Our target is a ubiquitin-like domain-containing protein from Clostridia, or possibly one domain of it. The site we care about spans strands, a helix and nearby loops, and it mixes hydrophobic side chains with several acidic ones.

Here is the target sequence: MDQDKVIITVNFIKRNISHDLEVPLDISANELCFALFELYLPSTEESFEHYYLRTERPIALLKGDSTLREFGIRNGSIINITR

The binder is an antibody Fv, and we start from these chains: VH: QVQLVQSGAEVKKPGSSVKVSCKASGYTFTSSGISWVRQAPGQGLEYLGYIEAGYGIAMYNEKFKGRVTITADKSTSTAYMELSSLRSEDTAVYYCARELLEQKDDDDVDVWGQGTMVTVSS VL: DVVMTQSPLSLPVTLGQPASISCRSSQSLVSGDDKGFLNWFQQRPGQSPRRLIYKVSNRDSGVPDRFSGSGSGTDFTLKISRVEAEDVGVYYCMQSLQRPHTFGQGTKLEIK

Predicted starting complex, target first:
């Protein structure tokens, strides 16, 4: 059976804290990026399209229309937020 | 009218699991989230976790050590909270509540369900 | 986690007199545009919590104007200008700046 959801870690680099999220693998990298923007980042003048998140496992920018499964997101993947 | 209607009371044995449902109506279910809060008899309120209903992204209070699972079914506008490995100290009323995401001038938790009593006894 | 501390925990009040409940947060609840992410809830005996005040000072729909909220930063206050019998219950503050959202311990309001 294919795994539907994974646990990822979101690190707030400047605050040296992290939170675990359970995310479905069938959403896109763009959708996850947008959702993280809404969940953790206050509304500002900066728009969504100027916001970038870096991943680990794999090392990449969280962007694109690939599903998280295709992107390679798995249990233990990390999203680093530098703001 | 915004409404959250929860499933009925449950009596459970230690070590088992409980799954509480929360049916939403009167708003666009996928535009906000559902949070879960519990209240032990005579005690205060404790946040269990949250699900963003549009994308199905869940966040859990670390205190529960992976015993809580929160899901959402968009087709029925229903959220679920499952608590596993039940202990007697999990005896509480469990509430769902709507948690808004979009509005700068709104706040997060605004509308509550009626509560579901879960009693854990041997 | 943001720690929320209420005082007093028990508040006996004479009918018709004012009441005041304090809530302090372990960090500022202001983000960006001067909004405070502080809410007040009322729980009457045997009922679900009900939102009274959101974003520090905005009364929710149907909340009487004898309820008011104020404060900023880390210090917040709920006031009831003239306590009525229907105001009996427990009052909670909650921060909504970050998850997990956290509640004060509650203040039990009783009529003397």

Residues are numbered sequentially along each chain, rather than by an antibody scheme. Every structure and effect I describe comes from a prediction model, and real binding may differ.

At the start, the interface centres on CDR-H2. Heavy Y50 rests on target L39, heavy Y55 on target E31, F34 and A35, heavy I57 on target V23 and I27, and heavy M59 on target L21. Heavy A58 shares a backbone hydrogen bond with target E22, which also hydrogen-bonds to heavy Y60 in the framework. Heavy E52 sits near target E38, a like charge. Each trial makes a mutation in the best design so far, which I call the incumbent, and is judged against it.

Trial 1 is heavy A58I, and predicted affinity falls sharply. With alanine, the backbone here pairs with target E22; with isoleucine, the antibody can no longer be placed reliably. A branched side chain may crowd that close approach between backbones.

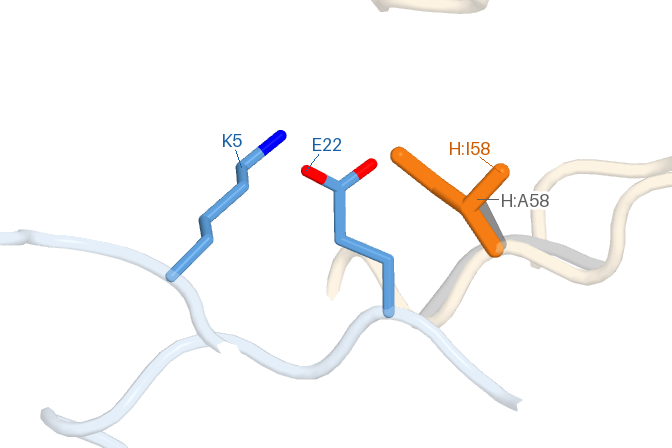
Heavy A58I is shown with target K5 and E22, the old side chain in gray, the new one in orange and the target residues in blue. These views use one predicted model apiece and draw its polar contacts as dashes; the discussion ignores those that don't recur across predictions.

In trial 2, light R99Y is predicted to bind much more weakly. The arginine, in CDR-L3, only grazes target H19 and L39, yet the tyrosine variant yields no trustworthy complex. Such faint contacts do not explain so large a loss.

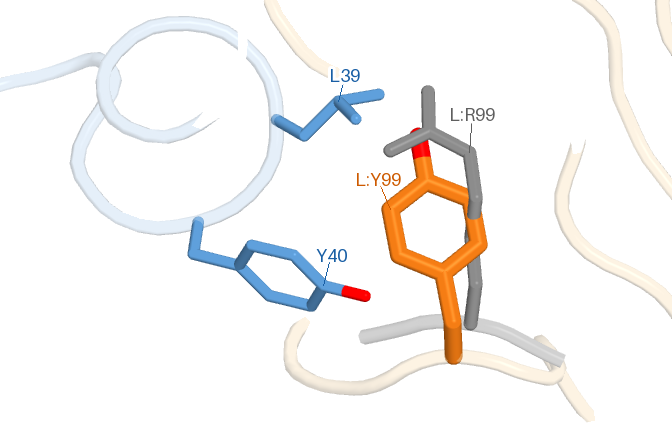
Light R99Y is shown with target L39 and Y40.

Trial 3 brings heavy E102R, and predicted affinity rises. The glutamate, in CDR-H3, has no lasting contact, whereas the arginine lies against target Y40 and its backbone hydrogen-bonds to that of target E38. A long, positive side chain plausibly suits an aromatic ring in acidic surroundings. This variant becomes the incumbent.

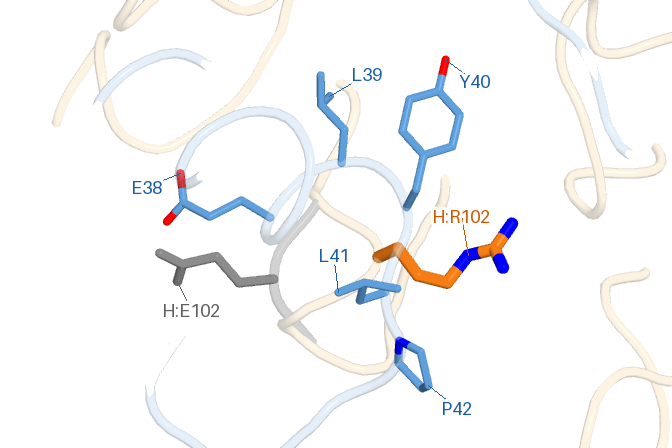
Heavy E102R is shown with target E38 through P42, the old binder laid onto the new pose.

With heavy R102Y, trial 4, predicted affinity falls. Tyrosine merely brushes target E38, giving up the backbone bond and the contact with target Y40, and heavy Q103 stops packing against target E38. Light R99 gains hydrogen bonds to target H19 and L39, apparently too little to compensate. We keep the arginine.

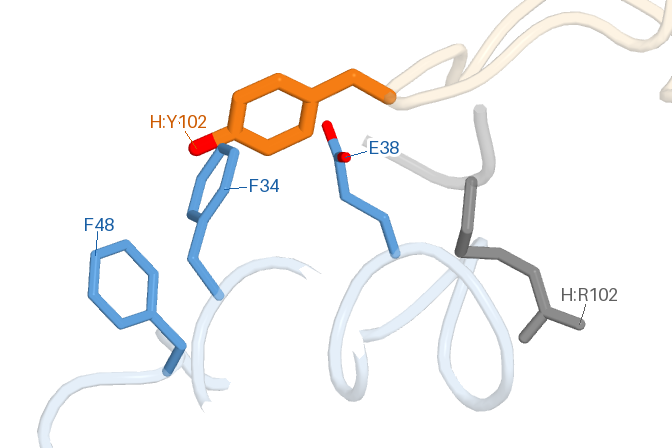
Heavy R102Y is shown with target F34, E38 and F48, the old binder laid onto the new pose.

Trial 5, heavy L101R, is predicted to bind more weakly. Both side chains lie against target E38, but arginine forms no salt bridge with it. Heavy Q103 loses its contact with target F37, while heavy I57 gains one with target I27. Perhaps the arginine unsettles CDR-H3; a nearby acid does not guarantee that a positive charge will help.

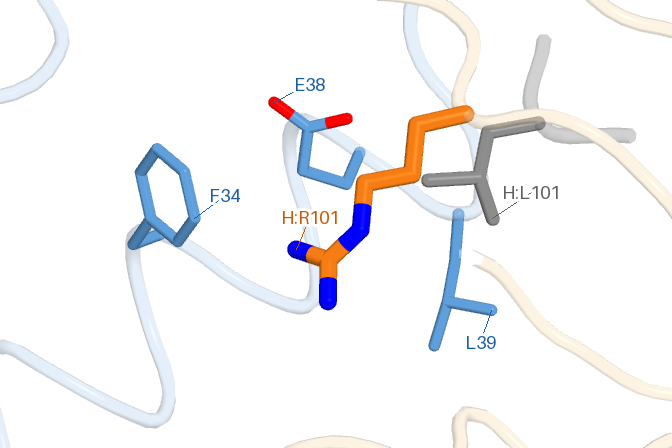
Heavy L101R appears beside target F34, E38 and L39.

In trial 6 the mutation is heavy I57F, and predicted affinity falls steeply. In the incumbent, this isoleucine nestles against target L21 and V23. Phenylalanine is hydrophobic too, but gives no dependable pose, which suggests that its broad, rigid ring does not fit.

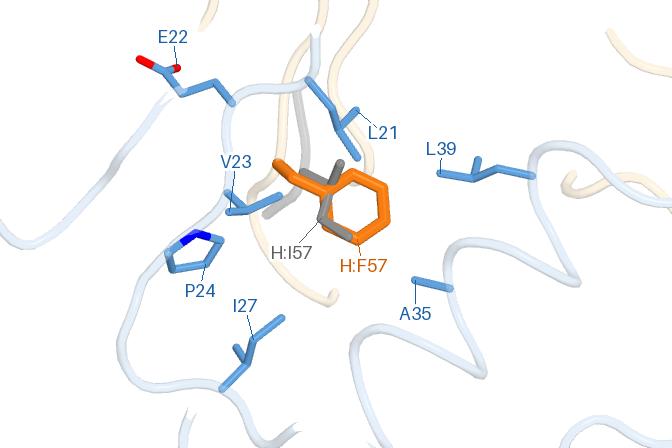
Heavy I57F is shown among target residues including L21, V23, I27 and L39.

Heavy G56N, trial 7, is predicted to bind more tightly. Glycine and asparagine alike only skim target K5, E22 and P24, so the contacts offer no explanation. Asparagine tolerates some of glycine's unusual backbone angles while being less flexible, and it might steady CDR-H2. We carry it forward alongside heavy E102R.

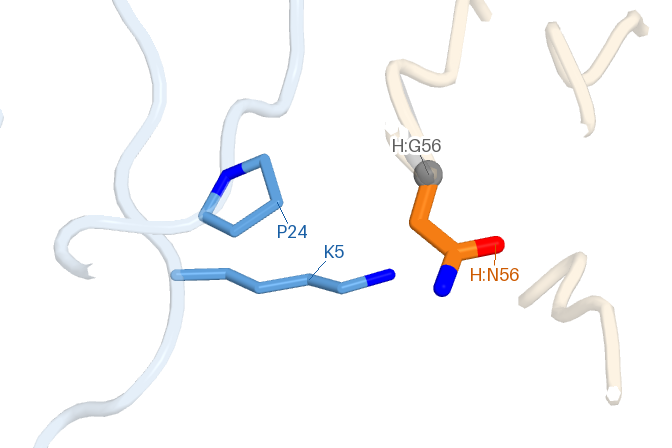
Heavy G56N is shown with target K5 and P24.

Trial 8 is heavy I57Y, which is predicted to bind far more weakly. Where isoleucine sits against target L21 and V23, tyrosine leaves the whole docking uncertain. Since phenylalanine does the same, the ring is a likelier cause than the hydroxyl.

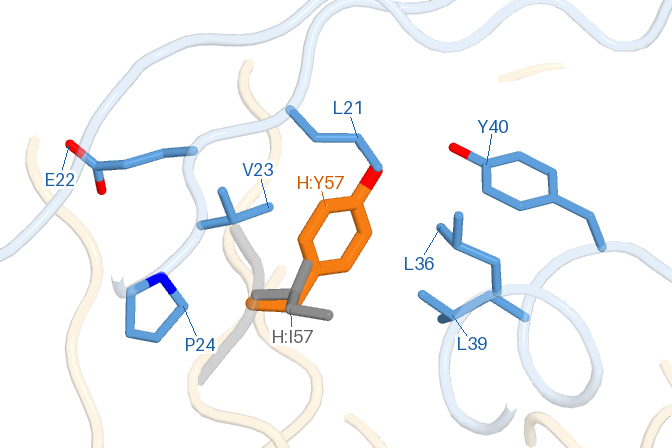
Heavy I57Y is laid onto the earlier design's pose, among target residues including L21, V23, L36 and L39.

Trial 9 puts the starting glutamate back with heavy R102E, and predicted affinity falls a long way. The backbone bond to target E38 survives, but the packing against target Y40 and L41 goes. Next door, heavy Q103 loses hydrogen bonds to the backbones of target E38 and P42. The arginine side chain thus seems to matter both for its own contacts and for positioning its neighbour.

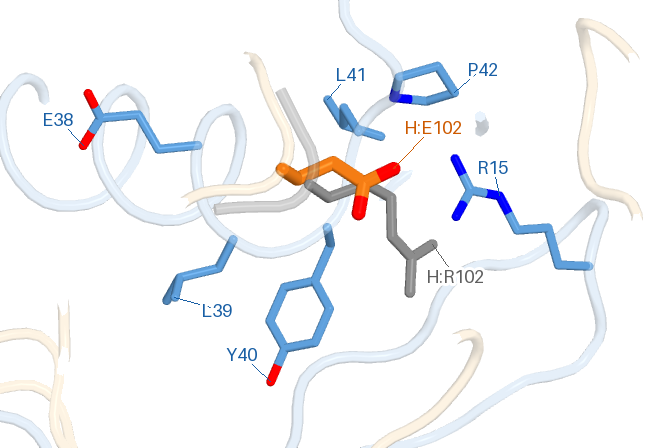
Heavy R102E appears with target R15 and E38 through P42.

For heavy Q103L, trial 10, the prediction is much weaker binding. The glutamine lies against target F37 and E38, makes backbone-to-backbone bonds with target E38 and L41, and hydrogen-bonds to the backbone of target P42 and E45. Leucine keeps only the packing against target E38. Heavy R102 also loses its backbone bond, though light R99 gains a bond to target H19. Lacking an amide, leucine presumably cannot tie CDR-H3 to this target loop.

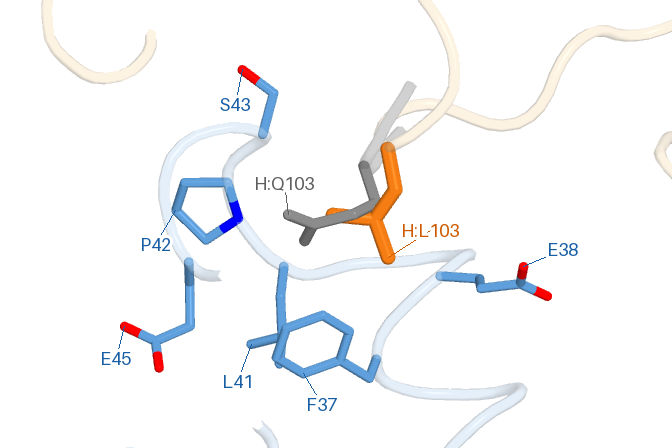
Heavy Q103L is shown with target F37, E38, L41, P42, S43 and E45.

In trial 11, heavy G54K, predicted affinity rises. Neither residue at this CDR-H2 position makes persistent contact with the target, so the cause is unclear. Attraction at a distance between lysine and the acidic surface is one possibility. The mutation joins the incumbent.

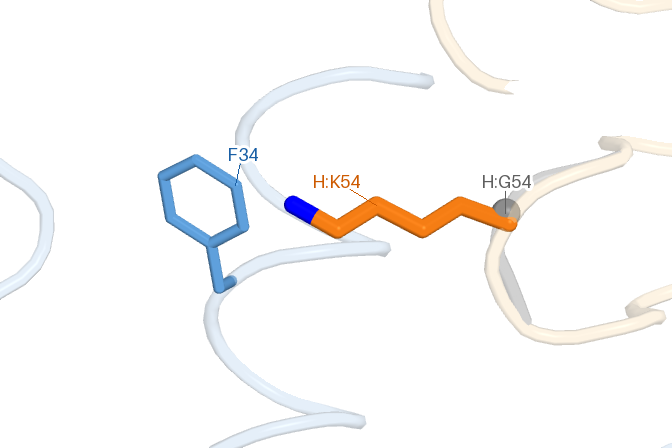
Heavy G54K is shown with target F34.

Trial 12, heavy A58R, is predicted to bind more weakly. Arginine keeps alanine's backbone bond to target E22 and adds packing and a salt bridge there. However, it comes close to positively charged target K5, heavy Y60 loses its hydrogen bond and packing with target E22, and heavy Y55 leaves target I27. The salt bridge seems to cost more than it brings.

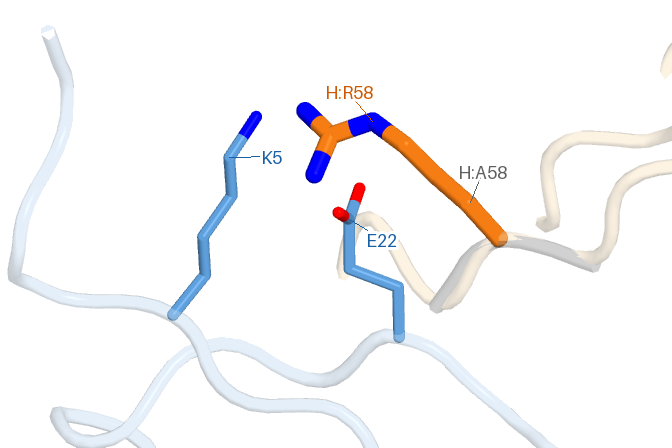
Heavy A58R appears beside target K5 and E22.

Trial 13 makes heavy Y50I, and predicted affinity falls. Tyrosine reaches target L39, while the shorter isoleucine holds no stable contact. The interface also shifts: heavy N56, I57 and L101 pick up target Q3, I27 and L39 respectively, but heavy Y55 loses target A35, and heavy R102 loses its bond to target E38 and its contact with target Y40. The ring may help set how both loops sit.

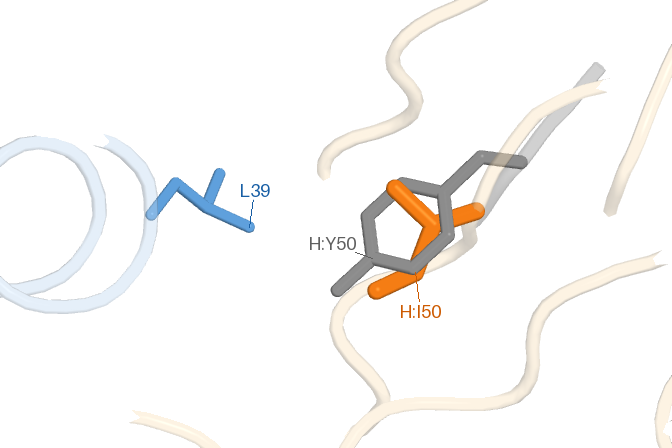
Heavy Y50I is shown with target L39.

With light D33E, trial 14, predicted affinity is essentially unchanged. Either acid at this CDR-L1 position just brushes target T44, so a little extra length with the same charge probably has little to act on. The incumbent stays.

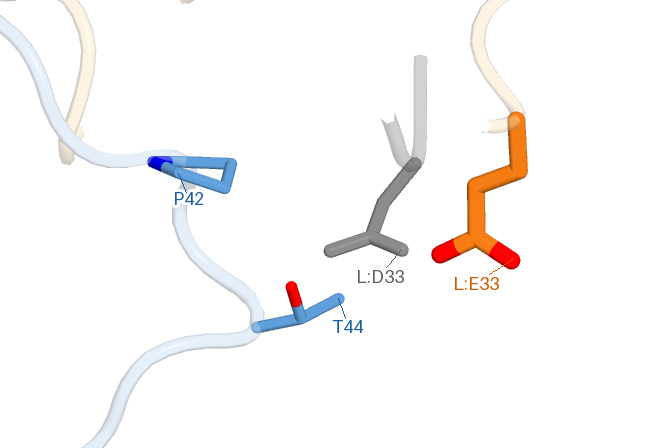
Light D33E appears with target P42 and T44.

Trial 15 is heavy Q103N, and it is predicted to bind more weakly. Asparagine still lies against target E38, but loses glutamine's contact with target F37 and its hydrogen bonds to target E38, L41, P42 and E45. It offers the same amide one carbon shorter, so reach appears to matter as well as chemistry.

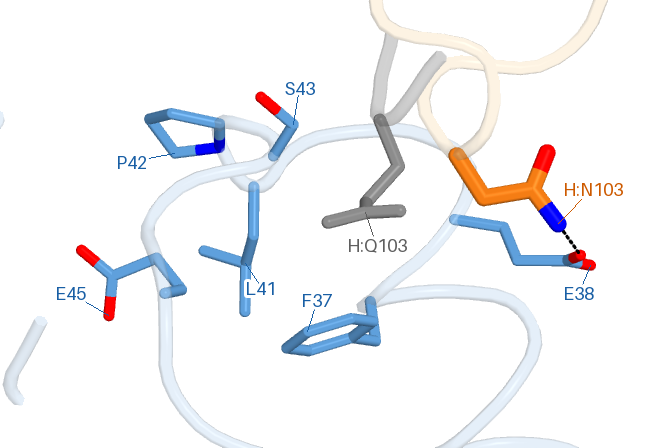
Heavy Q103N is shown with target F37, E38, L41, P42, S43 and E45.

The best design of the series is therefore heavy G54K+G56N+E102R, with the light chain unchanged. Its interface is modelled with confidence, and it is predicted to bind far more tightly than the start.

Here are its chains: VH: QVQLVQSGAEVKKPGSSVKVSCKASGYTFTSSGISWVRQAPGQGLEYLGYIEAKYNIAMYNEKFKGRVTITADKSTSTAYMELSSLRSEDTAVYYCARELLRQKDDDDVDVWGQGTMVTVSS VL: DVVMTQSPLSLPVTLGQPASISCRSSQSLVSGDDKGFLNWFQQRPGQSPRRLIYKVSNRDSGVPDRFSGSGSGTDFTLKISRVEAEDVGVYYCMQSLQRPHTFGQGTKLEIK

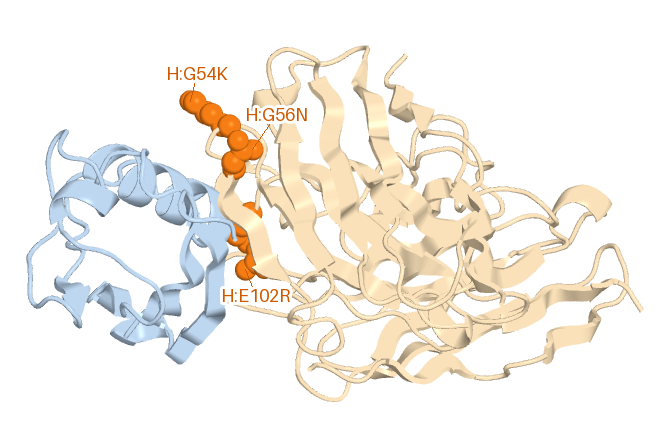
The whole final complex shows the target in pale blue and the binder in pale orange, with the side chains of heavy G54K+G56N+E102R as orange spheres.

So what does this target want from a binder? The predictions favor an interface carried by CDR-H2 and CDR-H3. Along the target's strand, they favor a branched aliphatic side chain, heavy I57, against target L21 and V23, with heavy M59 alongside. Beside it they favor a small residue, heavy A58, whose backbone pairs with target E22 while leaving heavy Y60 in contact. Over the target's helix lie the aromatic heavy Y50 and Y55 and the hydrophobic heavy L101.

Where that helix runs into a loop, the predictions favor the long, positive heavy R102 against target Y40, and heavy Q103, whose amide can reach the target backbone. They also prefer lysine at heavy 54 and asparagine at heavy 56, for reasons the contacts do not reveal.

They argue against aromatic rings at heavy 57, bulk at heavy 58, isoleucine at heavy 50, glutamate or tyrosine at heavy 102, a shorter or nonpolar side chain at heavy 103, and tyrosine at light 99. And acidic as this site is, they disfavor added positive charge where it disturbs existing contacts, as at heavy 58 and 101.